# A minibinder against a Streptomyces DUF6907 protein

The surface covered by the binder was a patchwork of loops, strands and short helices, with aromatic side chains set among charged ones. It belonged to a DUF6907 domain-containing protein from Streptomyces. Every structure and every verdict on binding here was computed, not measured.

Target: MTVLDDRPVVPVPTSSRQWAFVDRVTGKARIATCMPGCESDHSGDMRTPTFPEDIWCEVLAADVHMPVNTSGYAEDFRVLGVKLSMIPFSRVPAERVPHAVVEVVDDHWMDGLDPDGLATVISTLEQRVQTLRSTHARLVAIRAQHGYGPTA

Starting binder: GKAIIVKVGRNTLTIYVKDGKLFAKVSGKGKLIVKAKDLSPDIGEVKVIAKSKNKLFEIKQKIRKKFPEVEAAIYRLPDDKFTLVLIIKIKDLQ

The two are predicted to dock like this:
Amino acid sequence: MTVLDDRPVVPVPTSSRQWAFVDRVTGKARIATCMPGCESDHSGDMRTPTFPEDIWCEVLAADVHMPVNTSGYAEDFRVLGVKLSMIPFSRVPAERVPHAVVEVVDDHWMDGLDPDGLATVISTLEQRVQTLRSTHARLVAIRAQHGYGPTA
Amino acid sequence: GKAIIVKVGRNTLTIYVKDGKLFAKVSGKGKLIVKAKDLSPDIGEVKVIAKSKNKLFEIKQKIRKKFPEVEAAIYRLPDDKFTLVLIIKIKDLQ
């Protein structure tokens, strides 16, 4: 196999990228088709015989980290990590179609979210933001009463 | 020698060779579980156990970025956990 294929790489299309791998179960060459917009680096999957089920397509949203207290002090955790995922050769049919994945925090995930599922997560979080806003206002008022303000 | 060092959450996974034998350890306050053994004088196996395959995939990608010849596969365990199995040529960490 030549090291380089000189055909131009199509800009990440709205459709899909296709690429070849050696199926580790059968020893035969196969074609994978990415989820549209896939950002995964599949070069390792192309270079070494690969189990088809270990081929994952992902589109990652930017991470947000927040201090989360454990054992007496705060540590930065990725919170509400968001990605789109597809495992095109998964034995689980729902994983073979694009779906959303949300890491709440510290390896606790909402996986397999279809559009309605993700919309429910969004609606729920919007309600919780309103609770946080009212709690923030209450905290400000309580702090002012307790300390007579920060410059007392 | 070389070592594979990967940070994921509160875990630092370290895979290394000492006296021709493969070792793996986890440090930090996370709950990642790791086991290493030699399959032969030349080949070692590391199993990483986690609750979600998303975490194991993240570990796989971090390892293969620096060590692309490491073979990796993710399996479901009966107790709703997952294992990442890494096959490592011991000489590659010498």

Each variant was compared with the template, the best design up to that point.

## Helix 1 and strand 6

We began with S52→M + A73→H. The binder's loop residue S52 hydrogen-bonded to target D107 and W109, and A73, on strand 6, rested on target F51. For this variant, predicted binding persisted essentially unchanged. Methionine kept only nonpolar contact, while histidine gained a hydrogen bond to target D54, perhaps compensating. The template stayed.

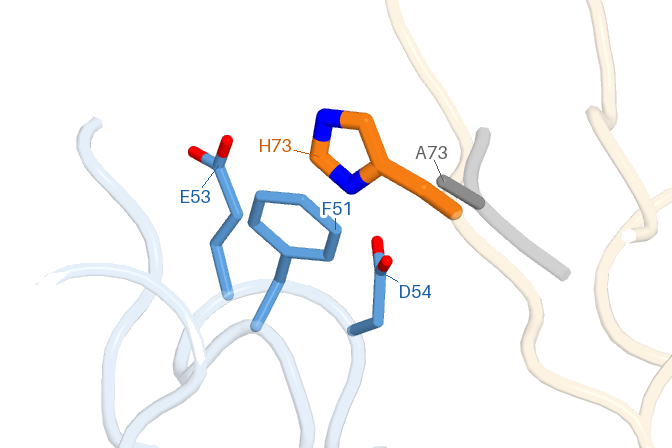
A73→H near target F51, E53 and D54, with the old side chain gray, the new one orange and target residues blue. Each close-up shows one of several predicted models, with close polar atoms joined by dashes; only those that persist from model to model count as bonds in the text.

In K55→G + E71→M, the helix 1 lysine had leaned on target D107, and the strand 6 glutamate had paired with target R24. When these entered the template, modelled binding held steady. Glycine only grazed the target and methionine lay against R24, but salt bridges shifted elsewhere, possibly masking the losses. Neither was kept.

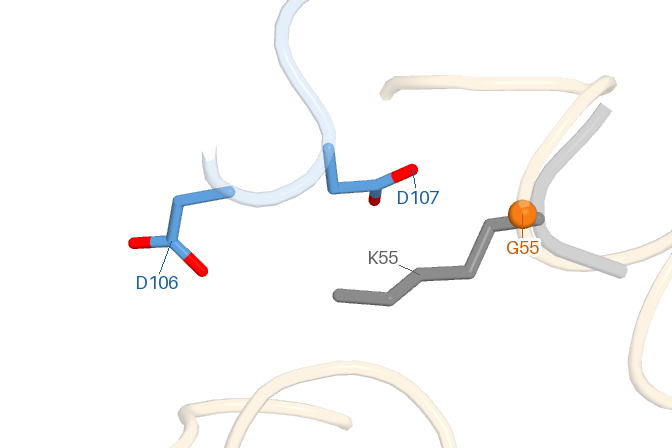
K55→G beside target D106 and D107.

Given Q61→R + A73→S, replacing a helix residue that brushed target D41 and the alanine on F51, the variant was expected to surpass the template. Serine stayed on F51, and arginine formed a salt bridge with target E58, the likelier source of the gain. Both were carried forward.

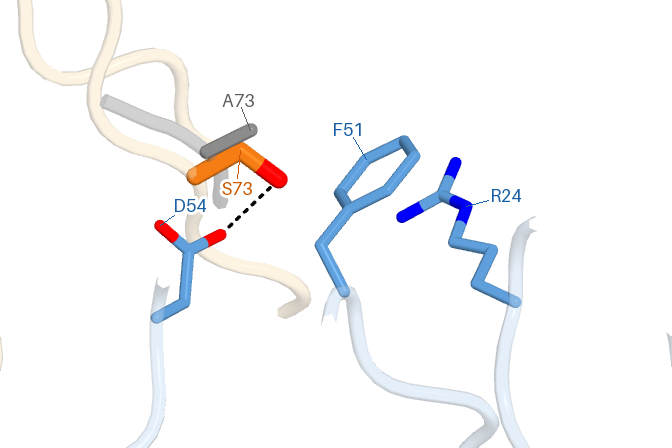
A73→S among target R24, F51 and D54.

Next came F57→N + E69→D. The helix phenylalanine sat on target W56, and the loop glutamate paired with target R47. Relative to the template, this variant was predicted to bind better, and replaced it. Both contacts survived, and asparagine added a hydrogen bond to target E58, suggesting that this spot suited a polar group.

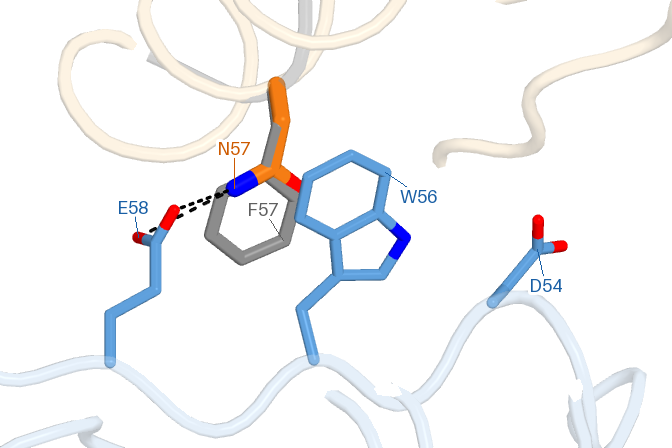
F57→N near target D54, W56 and E58.

## The start of helix 1 and the loops

With S52→M + K53→Q, we exchanged the serine bonded to D107 and W109, and a lysine that lay on target W56 and paired with target E95. Predicted affinity fell. Methionine again lost the hydrogen bonds, and glutamine reduced the salt bridge to a hydrogen bond. Since S52→M had been tolerated earlier, the missing charge was the stronger suspect.

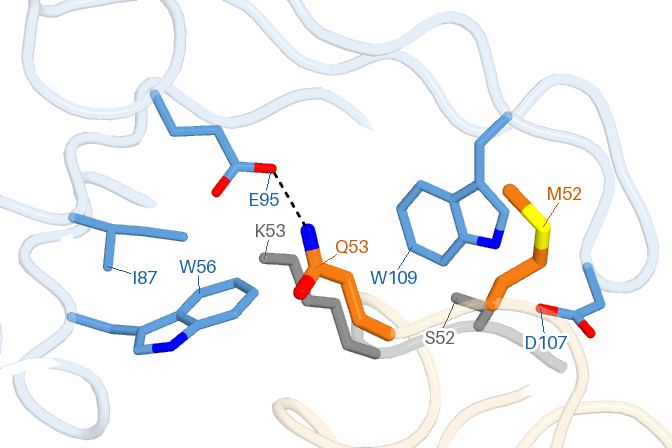
K53→Q and S52→M with target W56, E95, D107 and W109.

R10→G + N54→K altered a loop arginine touching target F77 and a helix asparagine that met target W109 and hydrogen-bonded to target K83 and D111. The pair sharply weakened predicted binding. No reliable placement of the binder emerged, so repulsion between the new lysine and K83 remained a guess.

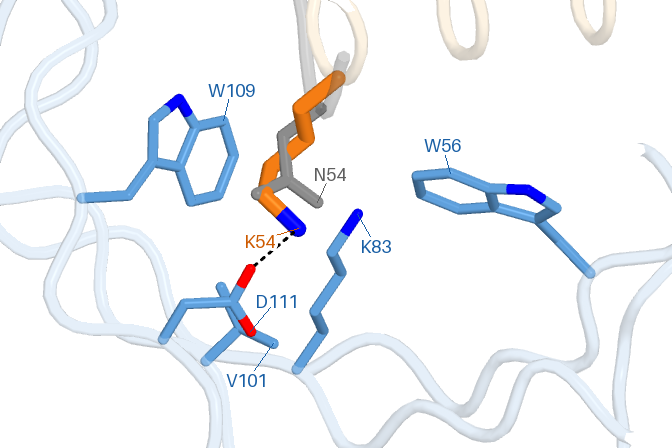
N54→K with target W56, K83, W109 and D111.

K53→R + R64→N revisited the lysine at W56 and E95, along with a helix arginine that covered target G44 and paired with target D45. For this variant, computed binding improved, and it became the template. R53 preserved the lysine's contacts, and N64 stayed on G44. Binder K60 took over D45, which may have made the old arginine dispensable.

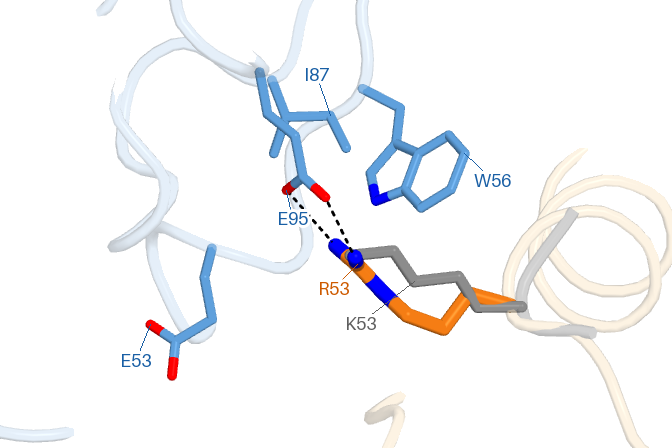
K53→R near target W56, I87 and E95.

## Along helix 1

In K51→Q + K60→R, the loop lysine only skimmed target D107, while K60 held D45 and the backbone of target D54. When these were introduced, modelled binding declined. Glutamine changed little, but arginine left D45 for the D54 side chain. Binder residues 64 and 68 also lost contacts, suggesting that this end had loosened.

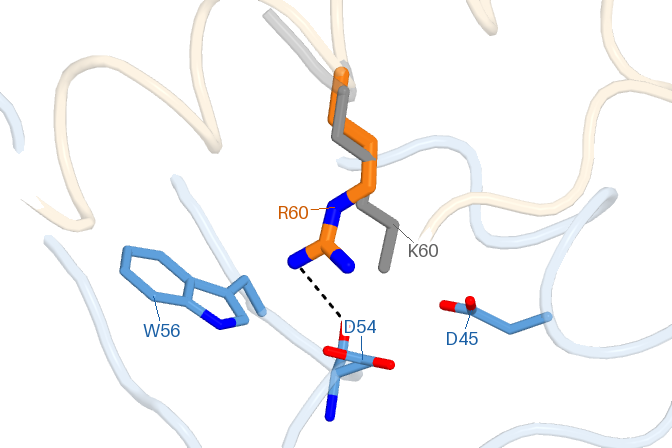
K60→R near target D45, D54 and W56.

N57→A + N64→Q changed the asparagine at target W56 and E58 and the one on G44. Given these swaps, the variant was expected to fall far short of the template. Glutamine still covered G44, and alanine still touched W56, but the hydrogen bond to E58 vanished, a plausible cause.

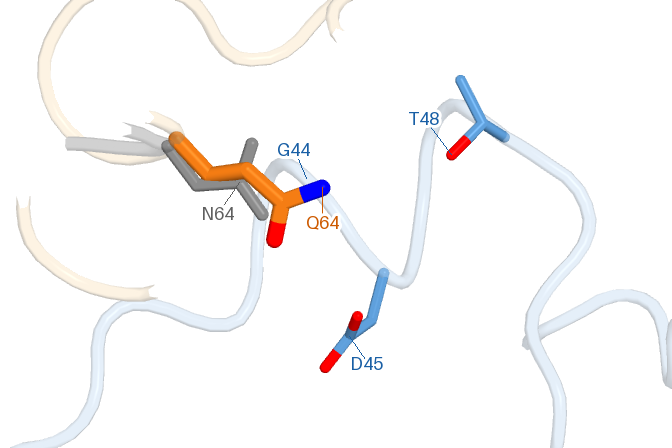
N64→Q beside target G44, D45 and T48.

N57→A + S73→H replaced that same asparagine and the serine on F51, by now also bonded to target R24. Relative to the template, this variant was predicted to bind much worse. Histidine turned toward target T50 and D54, and the bond to target E58 was missing again. Two large drops sharing N57→A pointed toward that bond.

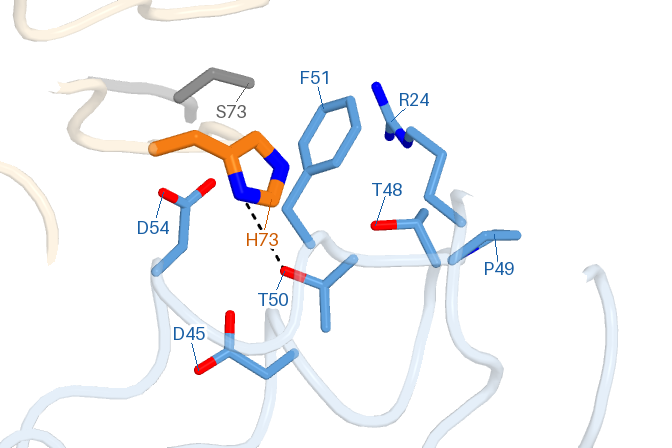
S73→H among target R24, T50, F51 and D54.

Binder E58 paired with target R78, and loop residue P68 nestled against target S43 and R47. With E58→D + P68→R, predicted affinity fell steeply. Aspartate kept its salt bridge but sat close to the target's own E58, while arginine, despite a backbone hydrogen bond, crowded the positive R47. Either repulsion could have been responsible.

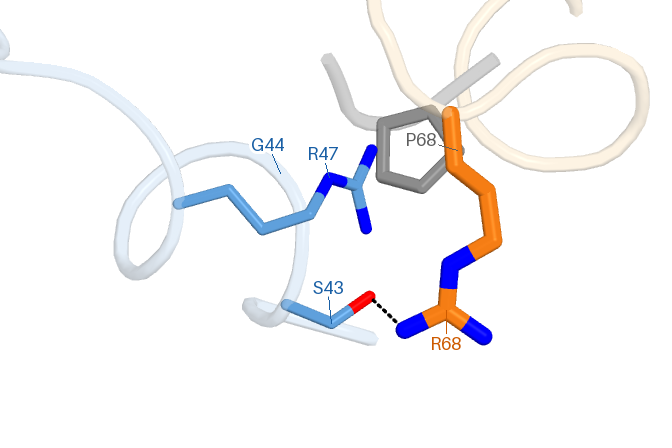
P68→R beside target S43, G44 and R47.

N54→Q + N64→Q lengthened the amide at target W56, W109, K83 and D111, and the one on G44. The pair strengthened predicted binding and was carried forward. Both glutamines kept the same partners, so the contacts did not explain the gain. The result did further implicate N57→A in the earlier drop with N64→Q.

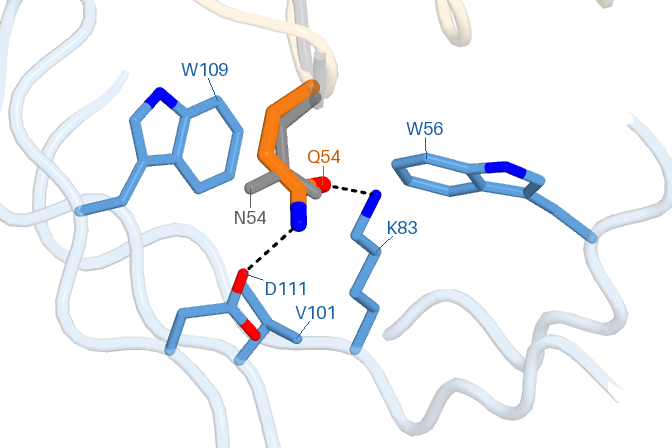
N54→Q among target W56, K83, W109 and D111.

## The flanks and the W109 patch

R10→E + E71→Y changed the arginine, now engaging target T70, E75 and F77, and the glutamate at target R24 and T48. For this variant, computed binding deteriorated. Tyrosine hydrogen-bonded to R24 without replacing the charge, and E10 faced the target's acidic E75 and D106, a likely repulsion.

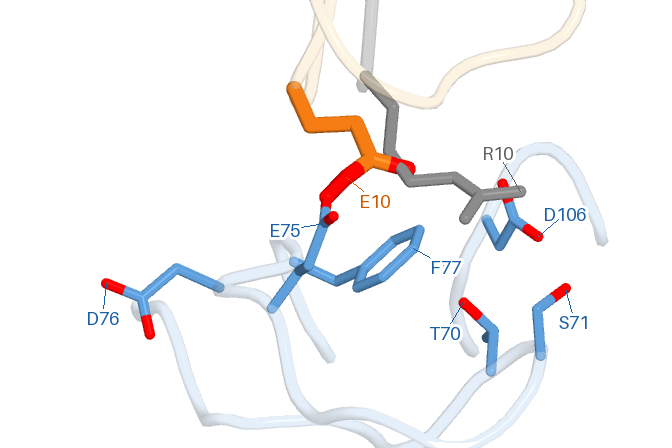
R10→E near target T70, E75, F77 and D106.

In S73→H + Y75→E, both old strand 6 residues touched target F51, with serine also bonded to R24. When these entered the template, modelled binding held steady, and neither was kept. Glutamate found no lasting partner, while histidine met F51 and bonded to target D54, perhaps offsetting the losses.

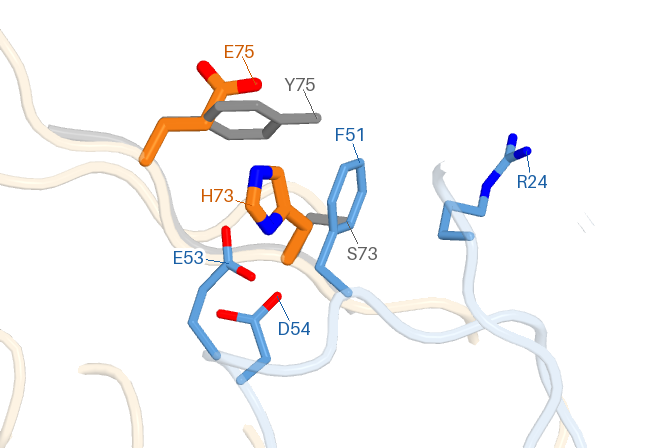
S73→H and Y75→E near target R24, F51, E53 and D54.

Q54→F + S73→N replaced the glutamine bonded to target K83 and D111 and that same serine. Given these swaps, the variant was expected to trail the template badly. Phenylalanine lay among target W56, V101 and W109, but both positions lost their hydrogen bonds. As position 73 had tolerated other residues, leaving K83 and D111 without their polar partner seemed the larger cost.

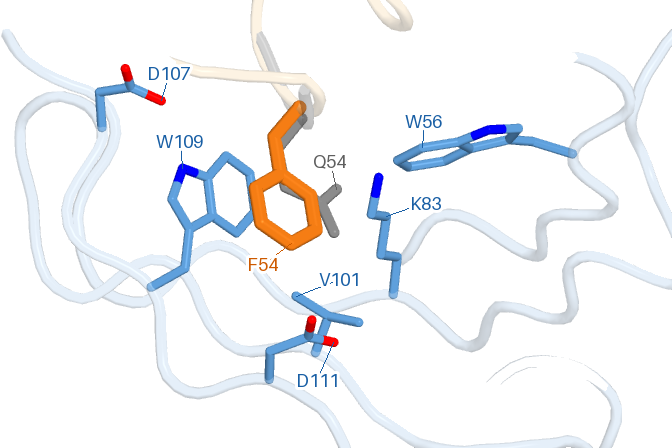
Q54→F among target W56, K83, V101, W109 and D111.

K55→L + Q64→E changed the lysine against target D107 and the glutamine on G44. Relative to the template, this variant was predicted to bind far worse. Leucine stayed on D107, but glutamate lost steady contact, and binder K60 let go of D45. An acid near D45 was plausibly unwelcome, though leucine may have contributed.

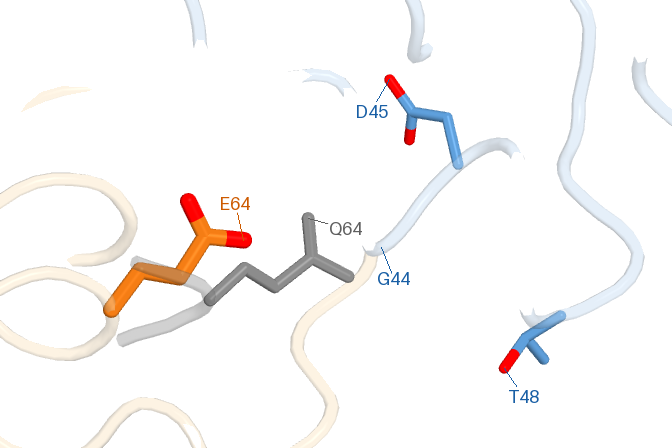
Q64→E near target G44, D45 and T48.

With S52→V + K55→I, replacing the serine bonded to D107 and the lysine resting on it, predicted affinity fell sharply. The binder could not be placed with confidence. Branched, greasy side chains may have suited that aspartate poorly, but no contacts were available to test the idea.

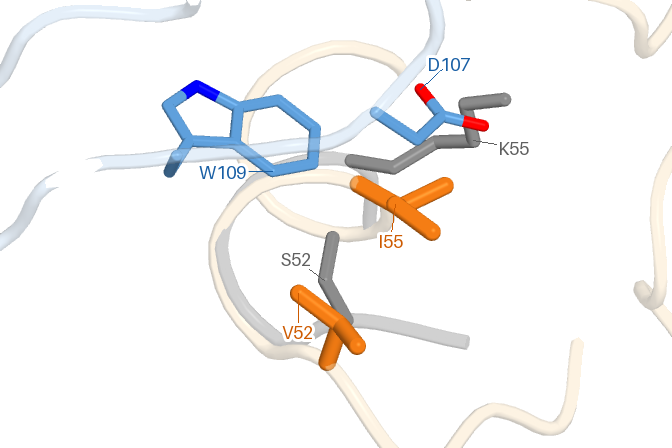
K55→I and S52→V near target D107 and W109.

## What the target wanted

The best design carried K53→R + N54→Q + F57→N + Q61→R + R64→Q + E69→D + A73→S. It was predicted to bind far better than the start, with a confidently modelled interface.

Final binder: GKAIIVKVGRNTLTIYVKDGKLFAKVSGKGKLIVKAKDLSPDIGEVKVIAKSRQKLNEIKRKIQKKFPDVEASIYRLPDDKFTLVLIIKIKDLQ

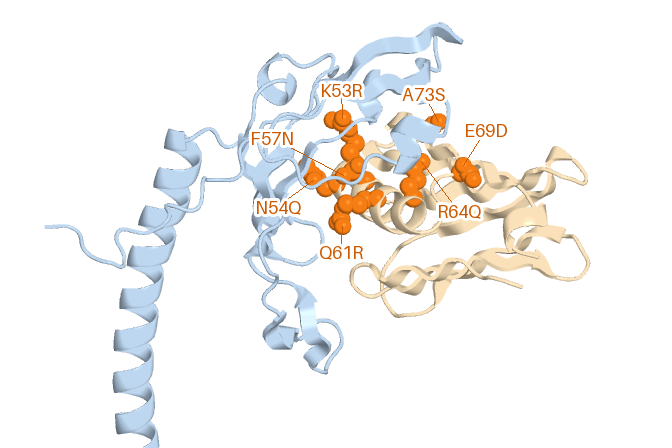
The final complex, with the target pale blue, the binder pale orange and side chains that differ from the start as orange spheres.

Although swaps always came in pairs, the predictions favored a consistent chemistry, centered on helix 1. Beside target W56, they favored binder R53 reaching E95, Q54 bridging K83 and D111, and N57 bonding to target E58. Further along, they favored binder E58 for target R78, K60 for D45, R61 for target E58, and a neutral amide at 64 over G44.

On the flanks, the favored arrangement kept binder R10 near target E75, polar S52 and K55 near D107, and P68 and D69 at R47. Strand 6, facing target R24 and F51, appeared more forgiving. The predictions argued against like charges brought together, against losing the positive charge at 53, and against exchanging the amides at 54 and 57 for nonpolar side chains, even beside the target's tryptophans.